A binder at this site has to satisfy two kinds of chemistry. The target, an N-6 DNA methylase from Pseudomonadota, presents helices with aromatic and aliphatic side chains beside a strand whose backbone needs hydrogen-bond partners, all bordered by polar and charged groups. The problem is to cover the greasy surface without leaving polar groups buried and unpaired.

Target sequence: MTPQVTPLANKALALIEQARYRMGTSAFVEAFIDQWAYLQTGLYPAANTIPDELQPVAIELSHVLSAAMKQDPTSDVLGYVLSMSGFHKKGTNYFPTPPEVGRLLSQLVGAAPAAELYEPCCGSGINAIQWMENLLETQGTEAVGHASIYLEDIDRLMVKCCMLQLFHYFEARNVSPKMLSIVGIDTLSRRPTGIGYYAQQRTATSVAA

Starting binder, 69 residues: MKYTKEEIEEVKKEFLEKNKDKPVFVQLDGGLAFGNPKEVLESLSDEEAERFVDAYLEAKKKEEKGWKI

The predicted pose of the binder on its target:
Amino acid sequence: MTPQVTPLANKALALIEQARYRMGTSAFVEAFIDQWAYLQTGLYPAANTIPDELQPVAIELSHVLSAAMKQDPTSDVLGYVLSMSGFHKKGTNYFPTPPEVGRLLSQLVGAAPAAELYEPCCGSGINAIQWMENLLETQGTEAVGHASIYLEDIDRLMVKCCMLQLFHYFEARNVSPKMLSIVGIDTLSRRPTGIGYYAQQRTATSVAA
Amino acid sequence: MKYTKEEIEEVKKEFLEKNKDKPVFVQLDGGLAFGNPKEVLESLSDEEAERFVDAYLEAKKKEEKGWKI
């Protein structure tokens, strides 16, 4: 539930609604996420153009959504906005790891520093965020700093949404995992869809070859 | 080299001031590097530092258009 982000989430929805008659809310959100993910990472230039008249709307939407995710980084603001904009991500045959199972896994590893998460069909990344939040609450920042996180989704839009929301979570909590992989792949067939975000923690003693 | 060492260091200094006290993500070949901004920037090879400057200047142009980066 997201009651604490209602004003910013409603503003985001109102901005998206302004695109309805020019291109449709779903097409606008897809183009917006494509462009925003590209601006954040320099990867995968957007395939669809946002018309000039909607550029101010997209620009404001990026600020509103970023503020919403920073204000409440664990409530799945982006997932909520997507669902309200006509994106019905089917629940897949792959359920995200429930937070209780993630906690059990970290308890089975003990105080060991190398927690790992694998989540097929990650969607907006909310389950990974909840897993990390539990790890942070129970074992602290250093434990998150040693975690390796491997996420997959067949939907290229979901992969980009997951990346955007996770990076806002990392900033809001001032944490970074040891490794993060978010890849577009059909989990059953293992056929890649052609995008992926890979991040590795670096320290001053790290040297690229 | 596309940039002088002085230009690279100026961009690094600007980046550190914008991002002090928070984790950062830096474009590299094959992925992103993240962590403490000073540590990440100190870990970059010369080739990676030029790619970082390219990415930073491109992002700066987009920020000048008003997008939240």

All structures and binding effects here are model predictions, and experiments could show otherwise. Every change is made in the binder, and each variant is built on and compared with the running best, initially the starting design.

## Variant 1: position 62

Probably, p.Lys62Tyr leaves the binder holding the target far more tightly in the model. Both side chains, in the binder's third helix, rest against target Leu39. An aromatic ring plausibly covers that leucine better than a flexible, charged lysine. Binder Glu58 also gains contact with target Tyr38, and binder Lys68 no longer sits near the like charge of target Lys70. The change is carried forward.

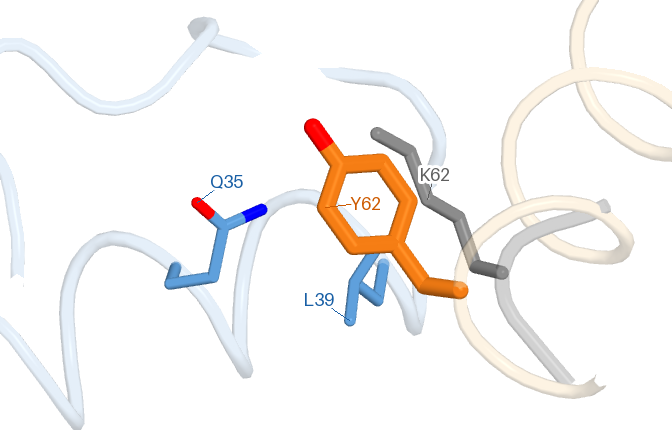
Close-up of p.Lys62Tyr with target Gln35 and Leu39, showing the old side chain in gray, the new one in orange and target residues in blue. In every panel, a dashed line is a polar contact in that particular model; a bond that most other predictions lack is treated as absent in the text.

## Variant 2: position 32

The p.Leu32Phe variant is predicted to be less able to bind. In the binder's second strand, either residue touches target Thr41, Leu43, Phe167 and Ala199 and pairs its backbone with target Tyr198 and Gln200. The ring gains no partners, while binder Phe34 loses target Leu180, so the extra bulk may disturb the fit. Leu32 stays.

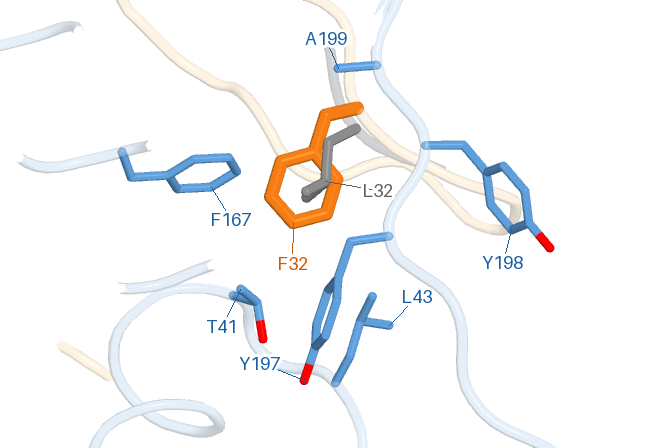
The p.Leu32Phe change with target Thr41, Leu43, Phe167 and Tyr197 to Ala199.

## Variant 3: position 34

Assuming the binder acquires p.Phe34Ile, the complex is expected to be more stable. Isoleucine gives up target Pro177 and Leu180, picks up target Phe170 and keeps the backbone hydrogen bonds to target Gln200 and Arg202. Its compact, beta-branched shape suits a strand and may seat better here. This becomes the running best.

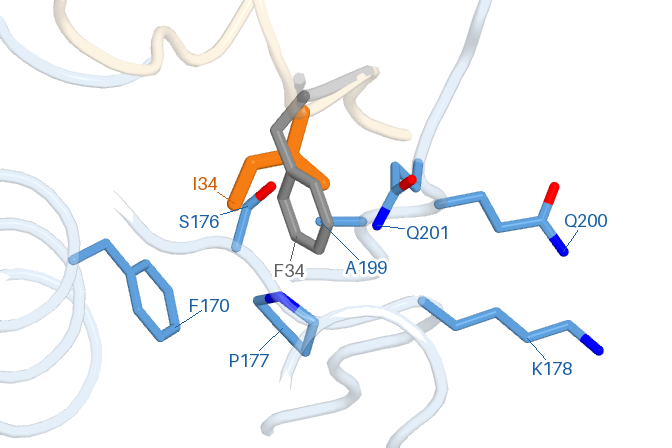
The p.Phe34Ile change with target Phe170, Ser176 to Lys178 and Ala199 to Gln201.

## Variant 4: positions 43, 65 and 66

Flag on p.Ser43Lys, p.Lys65Glu and p.Gly66Glu: a large predicted affinity loss. In the binder's second helix, Lys43 still hydrogen-bonds to target Arg202 but brings a positive charge beside it. Binder Ile34 loses its backbone bond to that arginine, and binder Glu39 loses target Thr203 and Ala204. Contacts at 65 and 66 are unchanged, although replacing glycine could strain the loop. No single cause is isolated, and the set is dropped.

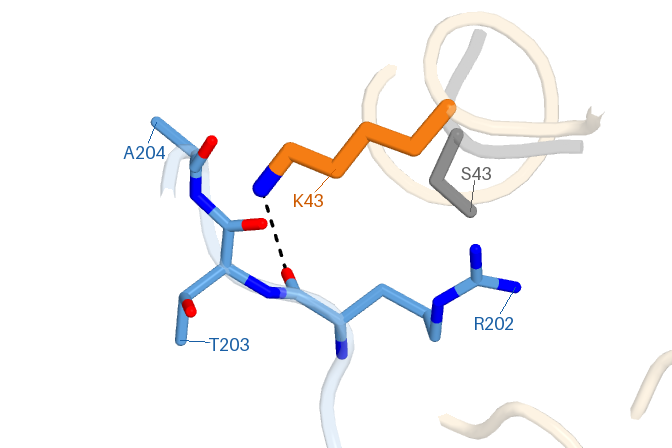
The p.Ser43Lys change with target Arg202, Thr203 and Ala204.

## Variant 5: positions 39, 42 and 65

Together, p.Glu39Lys, p.Glu42Ser and p.Lys65Ile probably leave predicted binding about as tight as before. The binder's second helix largely lets go of target Thr203 and Ala204, while binder Ile65 settles against target Ile59. Either these edge contacts matter little or their effects cancel. Ile34 again loses its bond to target Arg202, so that loss alone seems unlikely to explain variant 4. The running best stands.

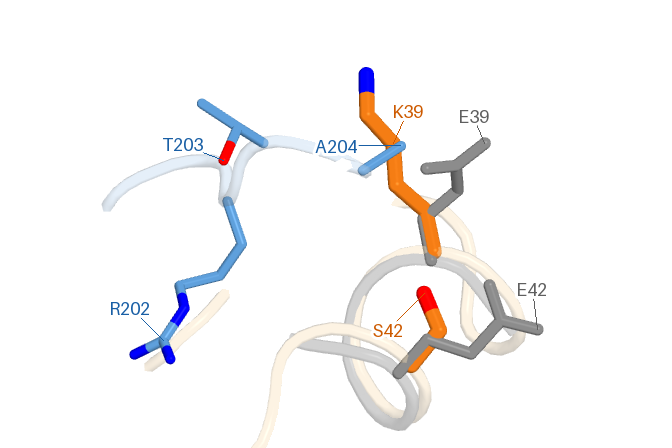
The p.Glu39Lys and p.Glu42Ser changes with target Arg202 to Ala204.

## Variant 6: position 23

The p.Pro23Gly variant is computed to be far less able to bind. Proline, in the loop before the binder's first strand, lies against target Phe170 and Glu171. Glycine trades these contacts for a backbone hydrogen bond to target Asn174. Removing the ring likely costs both nonpolar contact and loop rigidity. Pro23 stays.

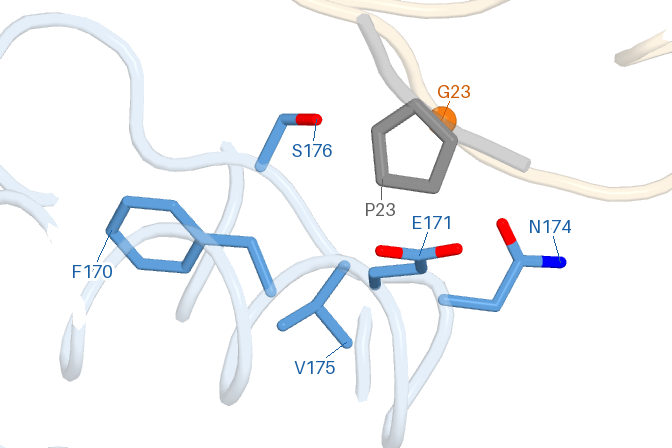
The p.Pro23Gly change with target Phe170, Glu171 and Asn174 to Ser176.

## Variant 7: positions 39, 58 and 68

With p.Glu39Arg, p.Glu58Val and p.Lys68Met, the modelled complex is less stable. Binder Arg39 loses the hydrogen bond to target Ala204 and only grazes target Arg202 and Thr203. Val58 still meets target Tyr38. Met68 keeps its backbone bonds to target Trp36 and Ser62 but loses target Ser66. The cost cannot be assigned to one change, and none is kept.

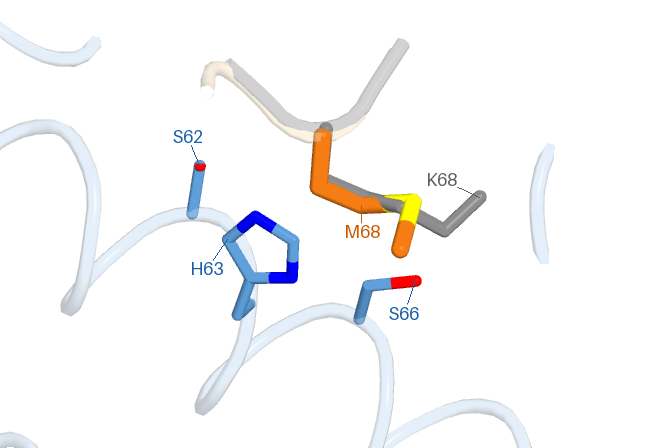
The p.Lys68Met change with target Ser62, His63 and Ser66.

## Variant 8: positions 25, 35 and 67

Flag on p.Phe25Ala, p.Gly35Glu and p.Trp67Ile: a large predicted affinity loss, with no reliable placement of the binder. Before, binder Phe25 touches target Gln40, Thr41, Met163 and Phe167, and Gly35 skims target Ser176. Trp67, in the binder's tail, nestles among target Phe32, Trp36, Leu39, Ile50 and Ile59. Shrinking both aromatics plausibly removes much buried surface, but the new glutamate could also interfere. All are discarded.

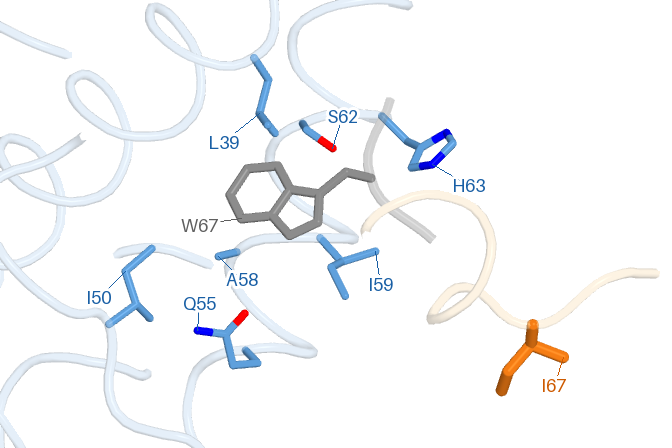
The p.Trp67Ile change, overlaid on the earlier pose, with target residues including Leu39, Ile50, Ile59 and Ser62.

## Variant 9: positions 32, 39 and 48

Probably, p.Leu32His, p.Glu39Ser and p.Glu48Met loosen the modelled binding. Binder His32 hydrogen-bonds to the backbone of target Thr41 but loses target Tyr197 and puts a polar ring beside target Leu43. Ser39 lacks the bond to target Ala204, and Met48 cannot form the salt bridge from the binder's third helix to target Arg202. Any of these could contribute, and none is kept.

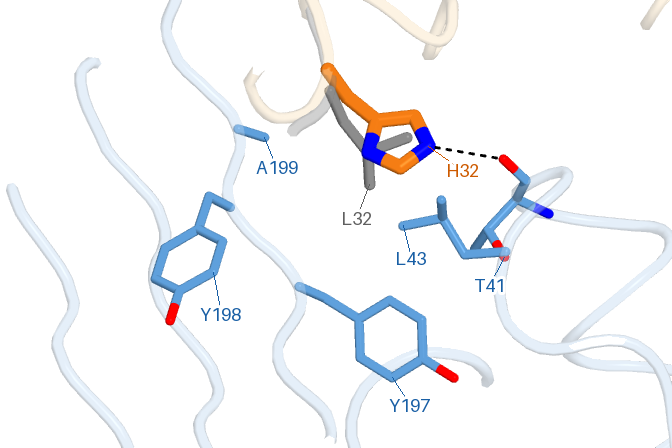
The p.Leu32His change with target Thr41, Leu43 and Tyr197 to Ala199.

## Variant 10: position 30

The p.Gly30Leu variant is expected to bind about equally well. From the loop between the binder's strands, either residue only brushes target Tyr198, so the added hydrophobic group apparently finds little to cover. Gly30 stays.

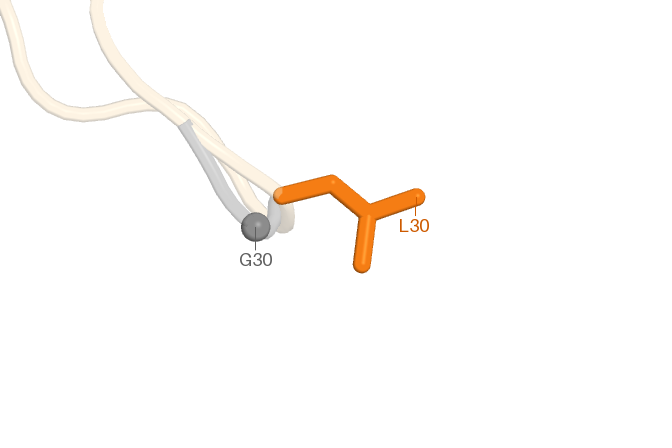
The p.Gly30Leu change, with no target residue near enough to draw.

## Variant 11: positions 28, 30 and 33

Assuming the binder acquires p.Leu28Gln, p.Gly30Asn and p.Ala33Lys, the complex is predicted to be far less stable. Binder Gln28 loses leucine's contact with target Arg202, and Lys33 sets a positive charge beside that same arginine. Asn30 remains peripheral. Repulsion and lost nonpolar contact are plausible causes, though not separable here. The set is dropped.

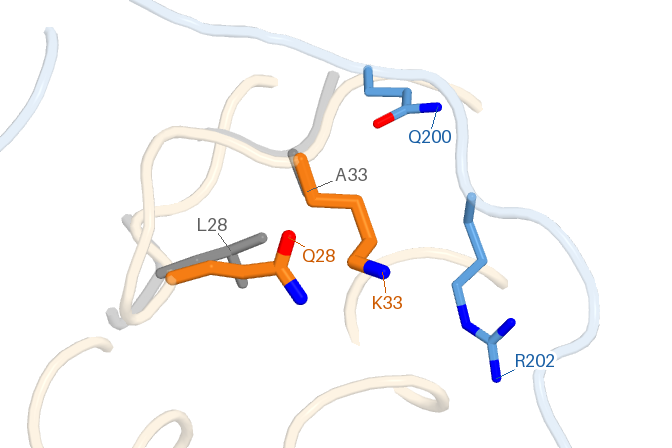
The p.Ala33Lys and p.Leu28Gln changes with target Gln200 and Arg202.

## Variant 12: position 24

Flag on p.Val24Tyr: a predicted affinity loss. Valine, in the binder's first strand, just reaches target Phe167, whereas tyrosine finds no lasting partner. Binder Phe25 loses target Met163 and Leu28 loses target Arg202, hinting that the ring shifts its neighbours. Val24 stays.

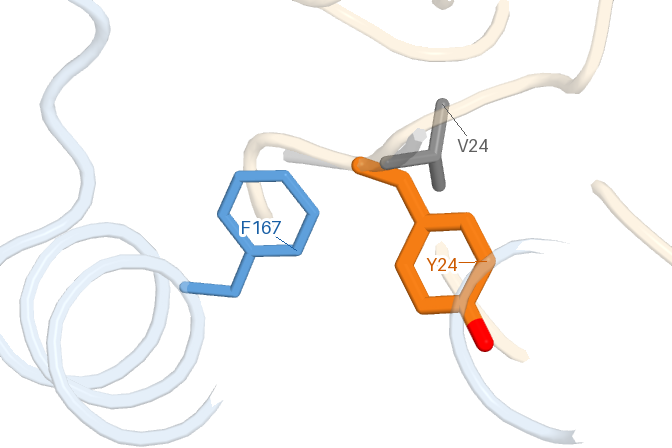
The p.Val24Tyr change with target Phe167.

## Variant 13: positions 25, 34 and 39

The combination of p.Phe25Met, p.Ile34Val and p.Glu39Gln probably weakens the predicted binding. Binder Met25 keeps target Thr41 and Phe167 but loses Gln40 and Met163. Val34 keeps the strand pairing but no longer reaches target Phe170 or Ser176, and Gln39 loses the bond to target Ala204. Valine may be too short, though this is not tested alone. None is kept.

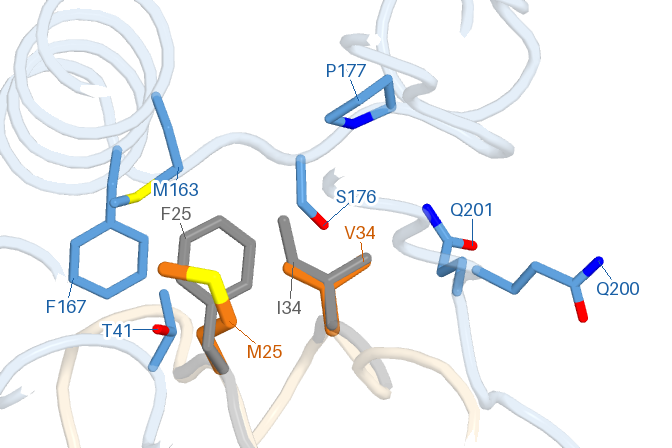
The p.Ile34Val and p.Phe25Met changes with target residues including Thr41, Met163, Phe167, Ser176 and Gln200.

## Variant 14: position 24

The p.Val24Trp variant is computed to be less able to bind. Tryptophan swaps valine's glancing contact with target Phe167 for one with target Gln40, while binder Phe25 loses target Met163 and Ile34 loses target Phe170. As with tyrosine, a large ring seems to unsettle the surroundings and gain little. Val24 again stays.

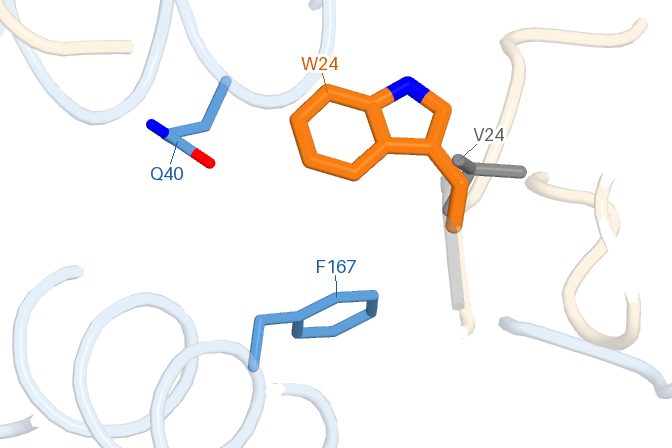
The p.Val24Trp change with target Gln40 and Phe167.

## Variant 15: positions 21, 43 and 44

Given p.Asp21Gln, p.Ser43Ile and p.Leu44Thr, the complex is expected to be far less stable. Binder Ser43 hydrogen-bonds to target Arg202, while Asp21 and Leu44 lightly touch target Asn174 and Arg202, respectively. None of their replacements holds a lasting contact, and binder Leu28 also loses the arginine. Disruption around Arg202 is a reasonable but unproven explanation. The set is dropped.

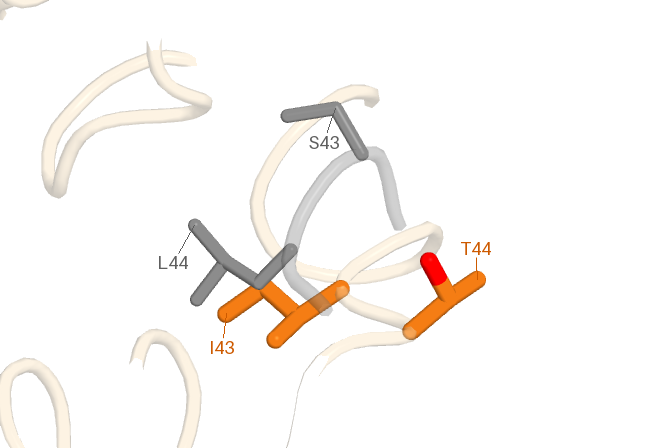
The p.Ser43Ile and p.Leu44Thr changes, with the old binder overlaid on the new pose and no target residue near enough to draw.

## Variant 16: positions 25, 27 and 28

Flag on p.Phe25Ile, p.Gln27Pro and p.Leu28Val: a predicted affinity gain. Binder Ile25 keeps target Thr41 and Phe167 but loses Gln40 and Met163. Pro27 touches target Gly42 and Leu43 more lightly than glutamine, and Val28 stays against target Arg202. Binder Glu39 and Ser43 lose their side-chain hydrogen bonds to the target. The contacts do not explain the gain, though the more constrained residues might help preorganize this strand and loop. All three are carried forward.

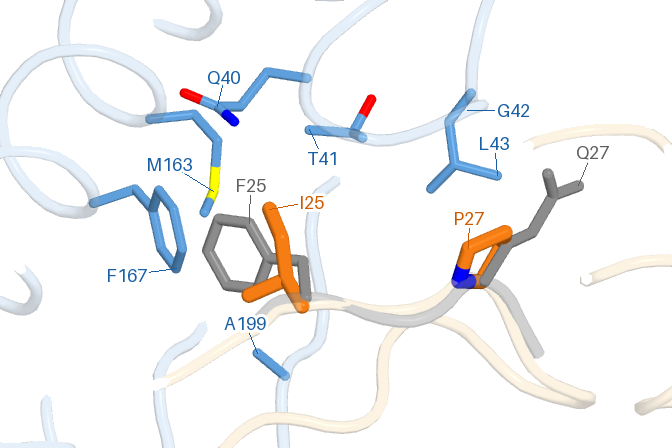
The p.Phe25Ile and p.Gln27Pro changes with target residues including Gln40 to Leu43, Met163 and Phe167.

## Variant 17: position 34

Probably, p.Ile34Tyr leaves the modelled binder attached less tightly. Tyrosine keeps isoleucine's partners, adds target Phe167, Pro177 and Leu180, and hydrogen-bonds to the Pro177 backbone. Yet binder Pro23 loses target Phe170 and Ile25 loses target Thr41. Like phenylalanine, the ring may reach further at the expense of the surrounding fit. Ile34 stays.

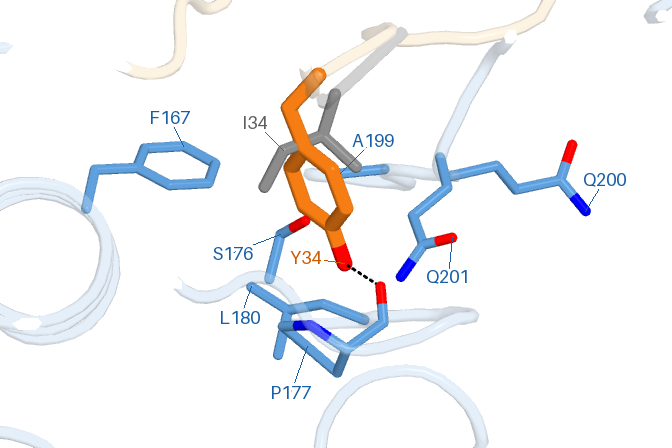
The p.Ile34Tyr change with target Phe167, Ser176, Pro177, Leu180 and Ala199 to Gln201.

## Variant 18: position 24

The p.Val24Gly variant is predicted to bind about as well as the running best. Glycine loses the faint contact with target Phe167, and small gains and losses elsewhere appear to balance. This position seems to contribute little directly, tolerating removal of its side chain better than a large ring. The change is not kept.

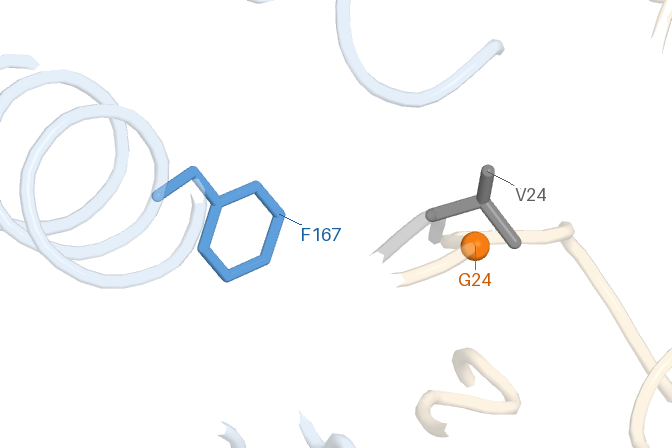
The p.Val24Gly change with target Phe167.

## What this target wants

The overall best is variant 16, which carries p.Phe25Ile, p.Gln27Pro, p.Leu28Val, p.Phe34Ile and p.Lys62Tyr. It has a confidently modelled interface and is predicted to bind far better than the starting design.

Final binder: MKYTKEEIEEVKKEFLEKNKDKPVIVPVDGGLAIGNPKEVLESLSDEEAERFVDAYLEAKKYEEKGWKI

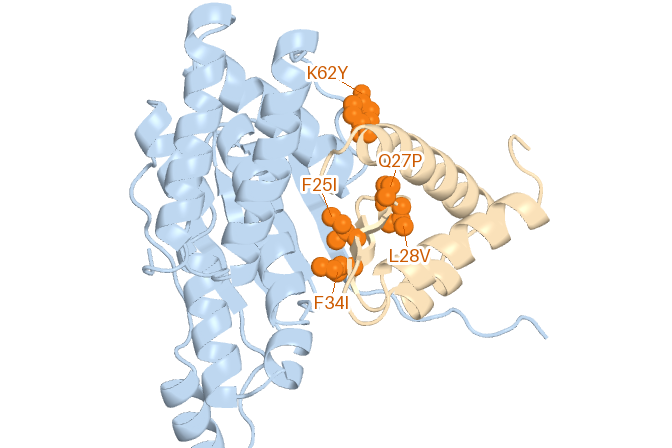
The final complex, with the target in pale blue, the binder in pale orange and side chains that differ from the start as orange spheres.

The predictions favor a binder strand paired with the backbone of target Tyr198 and Gln200, bearing medium-sized aliphatic side chains: leucine at 32 and isoleucine at 34. Nearby, they favor binder Pro23 against target Phe170 and Glu171, and Ile25, Pro27 and Val28 as a set. On the target's helices, they favor tyrosine at binder position 62 over target Leu39. Binder Trp67 appears to anchor the tail there, although it is never changed alone.

Around target Arg202, the favored designs keep small binder residues at 33 and 43, a nonpolar one at 28 and the Glu48 salt bridge, with the caveat that this evidence comes from combined changes. Binder positions 30, 39, 42 and 65 look more permissive. The predictions argue against aromatic rings at 24, 32 or 34, glycine at 23 and, more tentatively, new positive charge beside target Arg202.